Researcher: The target is a PemK-like protein from Trueperella.

Target sequence: MGAILDFLLDVFFTDDVVEGLFQRFRRAKPAKGPKKIGAYDDGAGSLITGQIVEARLKGHGKTKALVLDPHAVSLVALTDHPGPGAFELASLAATKVGRLYALPSVVYKASDSMCKPIRGQKRLPKADFERVVELIPN

Starting nanobody, numbered sequentially along the chain: QVQLVEYGGGSVQAGGYLRLSCVASGSIFLKLDMGWYRQAPGKERELVASINILWEREYADSVKGRFTISRDNAKNTVYLQMNSLKPEDTAVYYCAASRFRNRDLRYWGQGTQVTVSS

In silico complex, binder last:
Amino acid sequence: MGAILDFLLDVFFTDDVVEGLFQRFRRAKPAKGPKKIGAYDDGAGSLITGQIVEARLKGHGKTKALVLDPHAVSLVALTDHPGPGAFELASLAATKVGRLYALPSVVYKASDSMCKPIRGQKRLPKADFERVVELIPN
Amino acid sequence: QVQLVEYGGGSVQAGGYLRLSCVASGSIFLKLDMGWYRQAPGKERELVASINILWEREYADSVKGRFTISRDNAKNTVYLQMNSLKPEDTAVYYCAASRFRNRDLRYWGQGTQVTVSS
């Protein structure tokens, strides 16, 4: 259970461990601060595992999606409609996005530019994330 | 049944670096927790680093800050970047996998030798 707190801290600083390795690979110091992150930044930062985003998926309009792999940008679609193959994410009921259902039968490939994080929305809790992954077809 | 094949072992001098890779097959990689273990002669196999399906990482204290585990799910591969190598890092390194739901069942690769000379 302490791993969740360590996970959050480590996720934001994953590449910081690599920076201590500069003895062999000199690189220019970055300009101060990250690049522009404004009030309306459609190119916002890196995705993280378990994040809920709005995404444009092939064959769909805008839809909510769960980030399985932030590097390959692998997604599972989320719907507000119960039905066959839909797995309820009850933990979301009290959150900004509300009650949603995962559709794990298809894993979609996208890119960062196709995804917009939902401001103020917490990541899917670990237990629900693991259940969604379990339901992905083998 | 999960099959694991390690690559990238070898000999380097102290202060050097190596990158190990492990390619997995036989199960959907998105469902696998991955890890690297090592065993020096006369010692028990010990965890070096792990990365689970949530990208949560764990490191042995002896390698923290020097080693970095990562995964590429599109290539079914887990990596271990080993920097600032020391002679005490000399061991056979094993890739390991388990399903998050059945973590008592662990699969092992054949191992790859890493030798760090003074």

Modeller: The structures and the changes in binding all come from computation, not measurement.

Researcher: The first trial is Ile53Trp + Arg101Asn. In the binder's CDR2, Ile53 rests against target Phe129 and Val133, while Arg101 in CDR3 forms a salt bridge with target Glu134. What happens?

Modeller: Predicted binding is much weaker, so the starting design remains the baseline. The variant has no reliable placement on the target. Tryptophan may be too bulky for that hydrophobic spot, but its effect cannot be separated from the loss of the arginine.

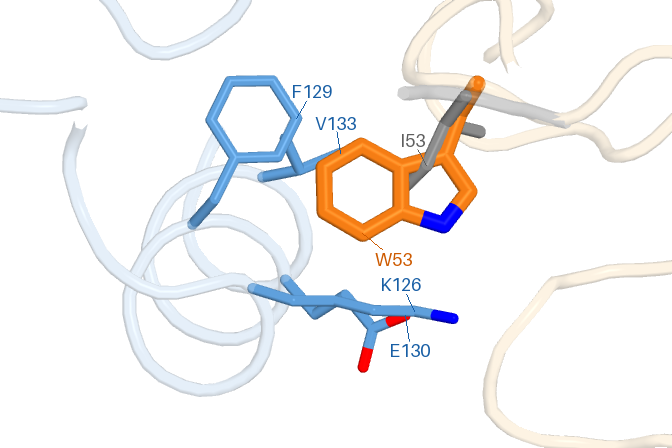
Ile53Trp is overlaid on the earlier pose, with the old side chain gray, the new one orange, and target Lys126, Phe129, Glu130 and Val133 blue. The close-ups each come from a single predicted structure, whose polar contacts are dashed; the description keeps to bonds found in a majority of the models.

Researcher: What about Leu30Tyr + Leu54Ile? Leu30 in CDR1 grazes target Leu68 and Val133, and Leu54 in CDR2 lies against target Lys126 and Phe129.

Modeller: By the model, this variant is far less likely to bind, and its contacts are uncertain. Tyrosine adds bulk and isoleucine branches closer to the backbone than leucine, so either could disturb the fit.

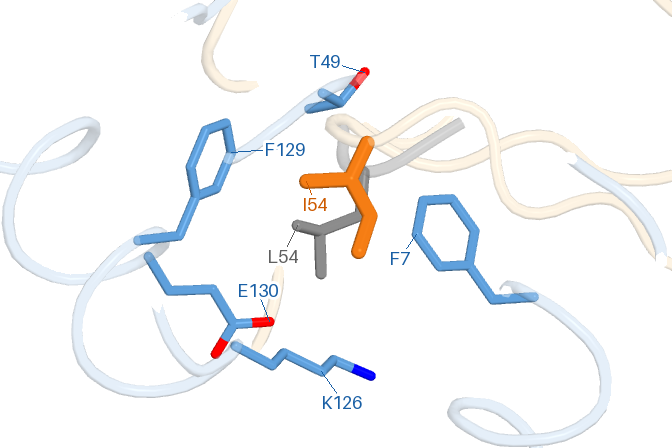
Leu54Ile is overlaid on the earlier pose near target Lys126, Phe129 and Glu130.

Researcher: Glu56 in CDR2 makes a salt bridge with target Lys126. How does Glu56Leu fare?

Modeller: It weakens predicted binding, and no dependable pose emerges. Leucine cannot pair with lysine's positive charge, which suggests that the salt bridge helps hold this loop on the target.

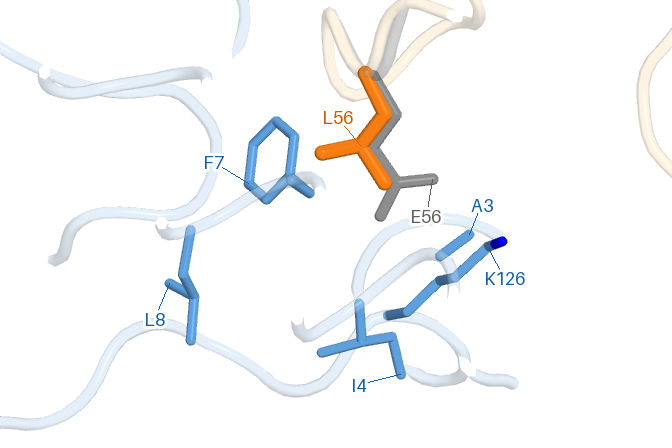
Glu56Leu is overlaid on the earlier pose beside target Ile4, Phe7, Leu8 and Lys126.

Researcher: Ile28 in CDR1 only brushes target Ile136, Pro137 and Asn138. What does Ile28Val do?

Modeller: Predicted binding is about the same, so the baseline keeps isoleucine. The binder adopts a different pose, with valine against target Asn138. The methyl group that is removed probably contributes little.

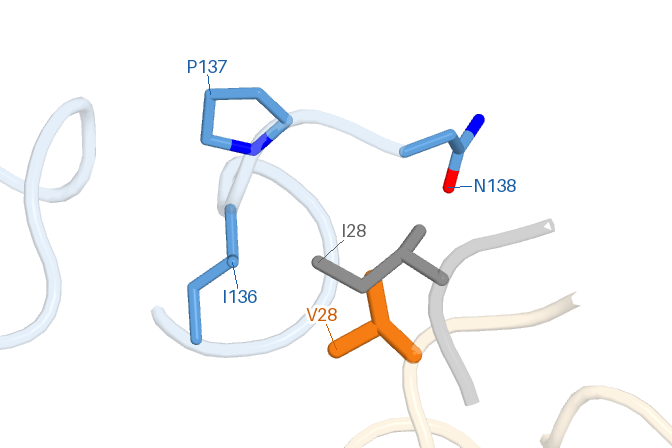
Ile28Val is shown with target Ile136, Pro137 and Asn138.

Researcher: Next is Trp55Ile + Phe100Trp. Trp55 in CDR2 contacts target Thr49 and His71, and Phe100 in CDR3 lies along the target helix at Glu130, Val133 and Glu134.

Modeller: The pair makes predicted binding much weaker, with no trustworthy pose to inspect. Binder position 55 may need a flat ring, or position 100 may lack room for a larger one, and this trial cannot distinguish the two.

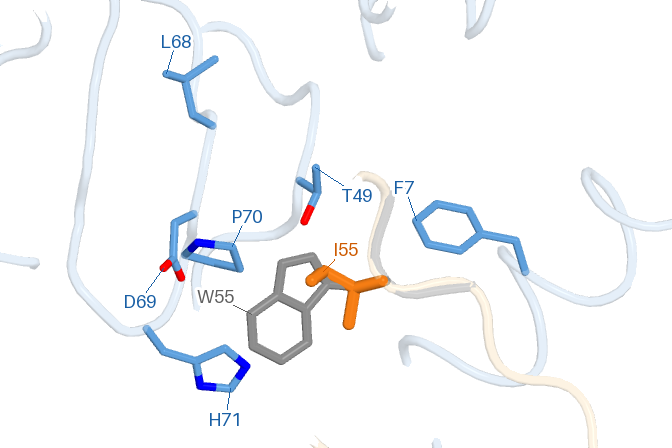
Trp55Ile is overlaid on the earlier pose near target Thr49, Asp69, Pro70 and His71.

Researcher: And Phe100Val + Arg101Ser? That replaces both the binder's ring on that helix and its salt bridge to target Glu134.

Modeller: Predicted binding is stronger, and both substitutions enter the baseline. Binder Val100 sits against target Glu134, which Ser101 only skims. The pose shifts, and binder Ile53 gains contact with target Glu130. Smaller CDR3 side chains may let the binder settle better on the helix despite the lost salt bridge, though neither substitution can be credited alone.

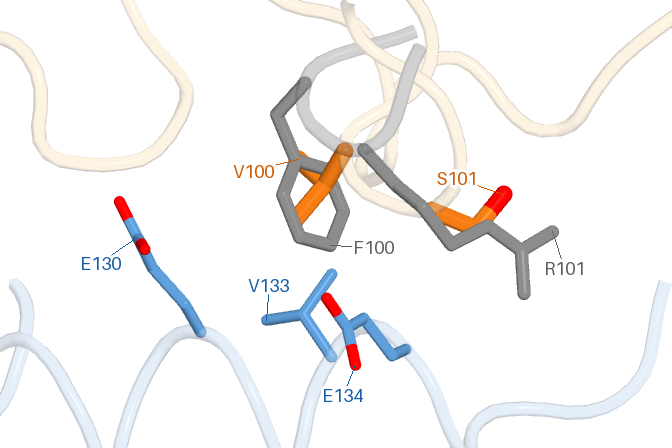
Phe100Val + Arg101Ser is shown with target Glu130, Val133 and Glu134.

Researcher: Binder Leu30 now lightly touches target Leu68, Asp69, Val107 and Val133, while binder Trp55 still meets target Thr49 and His71. What comes of Leu30Lys + Trp55Pro?

Modeller: The design becomes far less likely to bind, by the model, and cannot be placed with confidence. Lysine brings a charge to mostly hydrophobic surroundings, while proline removes the aromatic ring and constrains the backbone. Either could be responsible.

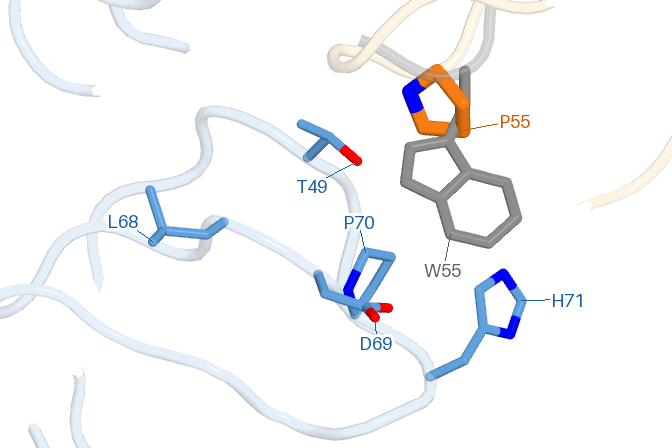
Trp55Pro is overlaid on the earlier pose beside target Thr49, Pro70 and His71.

Researcher: What about Ile28Tyr, where the binder's isoleucine still has only glancing contact with target Ile136, Pro137 and Asn138?

Modeller: That leaves predicted binding essentially unchanged, and the baseline stands. Tyrosine leans on target Ile136 in a shifted pose. Since valine is also neutral, size alone seems to matter little here.

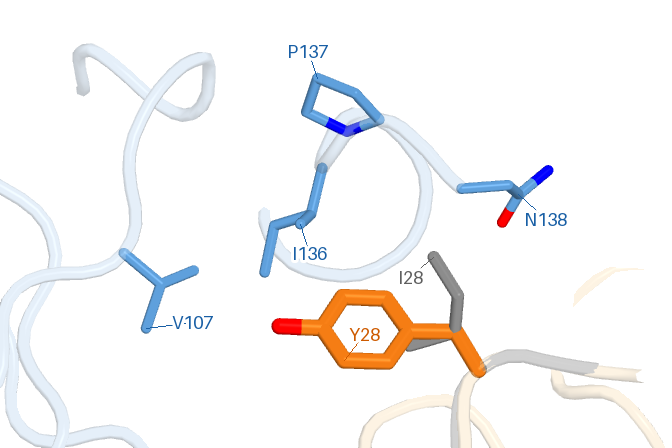
Ile28Tyr is shown with target Val107, Ile136, Pro137 and Asn138.

Researcher: Leu30Asp + Leu54Val changes the binder leucine near target Leu68, Asp69, Val107 and Val133, and the one against target Lys126 and Phe129. What is the result?

Modeller: Much weaker predicted binding, without a reliable pose. Aspartate may be poorly suited to hydrophobic neighbours and the like charge of target Asp69, and valine has less reach than leucine. Their shares of the loss are unknown.

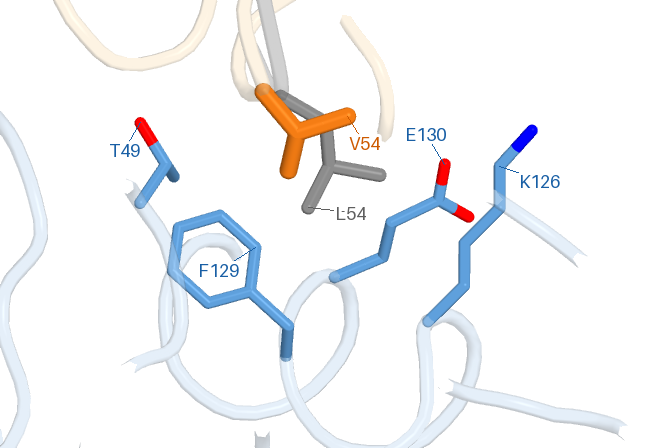
Leu54Val is overlaid on the earlier pose near target Thr49, Lys126, Phe129 and Glu130.

Researcher: Suppose the pair is Leu54Val + Val100Arg. In the baseline, Leu54 contacts target Lys126 and Phe129, and Val100 contacts target Glu134.

Modeller: Predicted binding is weaker. In a different pose, binder Val54 meets target Tyr40, Lys126 and Phe129. Binder Arg100 forms a salt bridge with target Glu130 and touches Glu134, with a backbone hydrogen bond there too. These contacts look favorable and do not explain the loss.

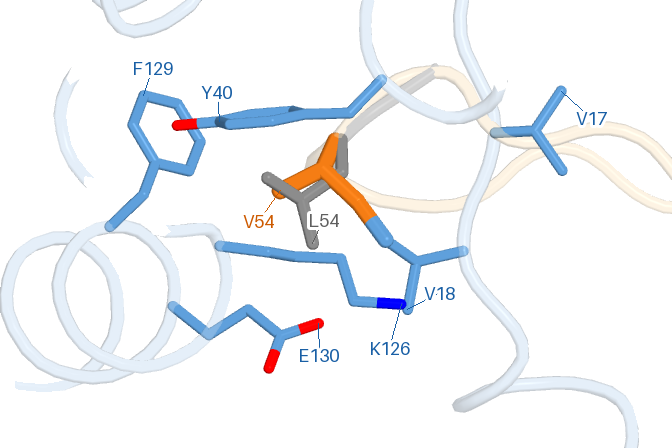
Leu54Val is shown with target Tyr40, Lys126, Phe129 and Glu130.

Researcher: How about Leu30Trp + Lys31Gln in CDR1? Leu30 has those same light contacts. Lys31 lies against target Val133 and Glu134, and hydrogen bonds to target Asn138 and the backbone of Glu134 and Ile136.

Modeller: The model makes binding far less likely and gives no convincing pose. Lysine's positive tip plausibly suits the backbone carbonyls at the end of the target helix, which neutral glutamine would serve less well. Crowding by tryptophan could also account for the result.

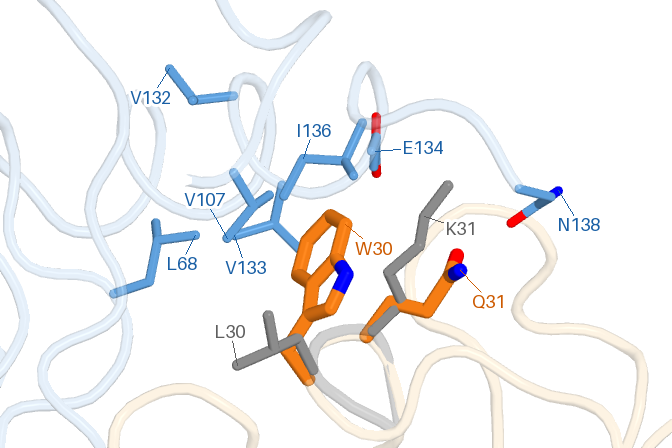
Leu30Trp + Lys31Gln is overlaid on the earlier pose with target Leu68, Val133, Glu134, Ile136 and Asn138.

Researcher: What does Leu54Thr do alone, at the binder's contact with target Lys126 and Phe129?

Modeller: It gives weaker predicted binding. The pose shifts, and threonine keeps the contact with target Phe129 but loses Lys126. Leucine's longer, nonpolar side chain probably covers the ring and the lysine's hydrocarbon stem better.

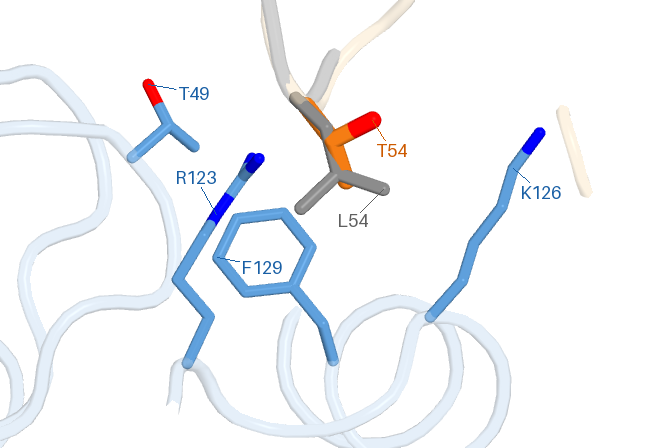
Leu54Thr is shown with target Thr49, Arg123, Lys126 and Phe129.

Researcher: And Ile28Asn, replacing the binder isoleucine that skims target Ile136, Pro137 and Asn138?

Modeller: This design is more likely to bind, by the model, and becomes the baseline. Asparagine hydrogen bonds to the backbone of target Pro137 and rests against Asn138. As the pose shifts, binder Leu30 gains contact with target Ile136, and binder Leu54 with target Tyr40. The hydrogen bond may be what matters, since valine and tyrosine make contact here without a predicted gain.

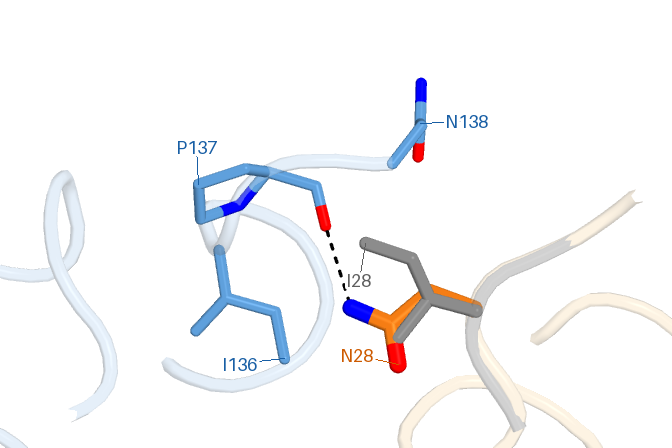
Ile28Asn is shown with target Ile136, Pro137 and Asn138.

Researcher: Next is Leu54Lys + Glu58Trp in CDR2. Leu54 now touches target Tyr40, Lys126 and Phe129, while binder Glu58 has no consistent contact.

Modeller: Predicted binding is far weaker. In a shifted pose, binder Lys54 retains target Lys126 and Phe129 but loses Tyr40, and binder Trp58 finds no steady partner. A positive charge beside target Lys126 is a plausible cause, although an indirect effect of the tryptophan cannot be excluded.

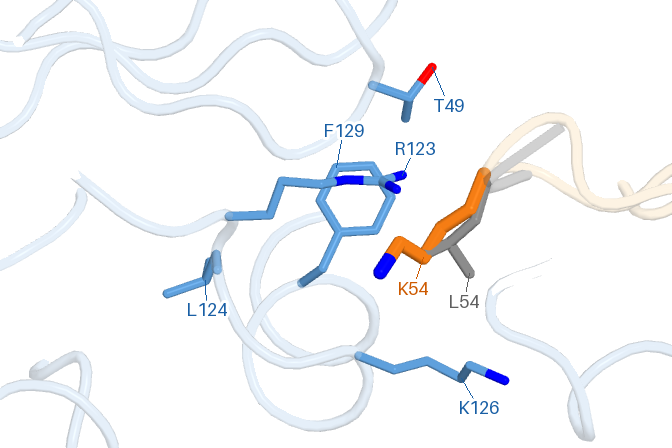
Leu54Lys is shown with target Arg123, Leu124, Lys126 and Phe129.

Researcher: What about Ile53Val + Trp55Phe? In this baseline, binder Ile53 contacts target Phe129, Glu130 and Val133, and binder Trp55 contacts target Asp42, Thr49 and His71.

Modeller: Together they strengthen predicted binding, and both are kept. The pose shifts, leaving binder Val53 just grazing target Thr49, Leu68, Phe129 and Val133. Binder Phe55 lies against target Thr49, Asp69, Pro70 and His71. The smaller pair may let the ring fit this target loop more closely, but neither substitution is tested alone.

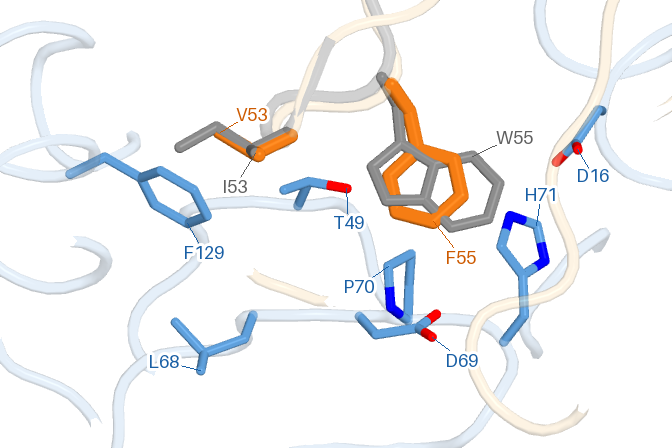
Ile53Val + Trp55Phe is shown with target Thr49, Leu68, Asp69, Pro70, His71 and Phe129.

Researcher: Which design is best overall?

Modeller: The one carrying Ile28Asn + Ile53Val + Trp55Phe + Phe100Val + Arg101Ser. Its predicted binding is much stronger than the starting design's, and its interface is modelled with confidence.

Final sequence: QVQLVEYGGGSVQAGGYLRLSCVASGSNFLKLDMGWYRQAPGKERELVASINVLFEREYADSVKGRFTISRDNAKNTVYLQMNSLKPEDTAVYYCAASRVSNRDLRYWGQGTQVTVSS

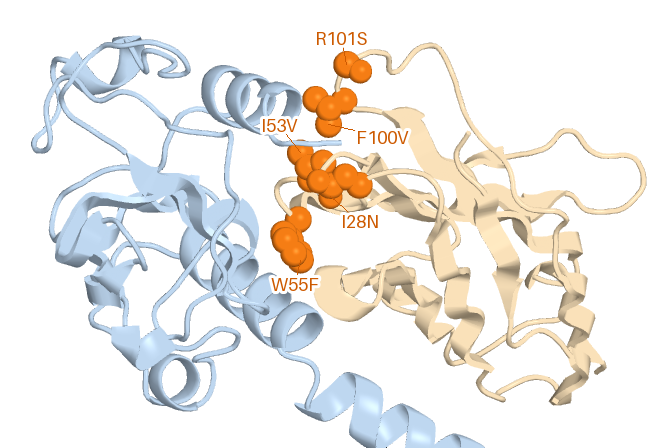
The whole final complex has the target in pale blue and the binder in pale orange, with side chains that differ from the start as orange spheres.

Researcher: What does this target want from a binder?

Modeller: The predictions favor hydrogen bond donors in CDR1, where Asn28 and Lys31 engage the target's end, from Glu134 to Asn138. In CDR2 they favor nonpolar Leu54 against target Lys126 and Phe129, and an aromatic ring at position 55 against target Thr49 and the loop from Asp69 to His71. Complementary charges pair binder Glu56 with target Lys126, and binder Arg103 with target Glu130. The framework adds Asn73 on target Asp69 and Tyr17 on target Phe7, though no trial tests these two or Arg103.

Smaller side chains are favored in pairs on the binder: Val100 with Ser101, and Val53 with Phe55. The predictions argue against making binder Glu56 hydrophobic or Leu54 short and polar. Less certainly, because these substitutions come only in pairs, they also disfavor replacing binder Leu30 or Lys31, putting a positive charge at 54, losing the aromatic ring at 55, or placing tryptophan at 53 or 100.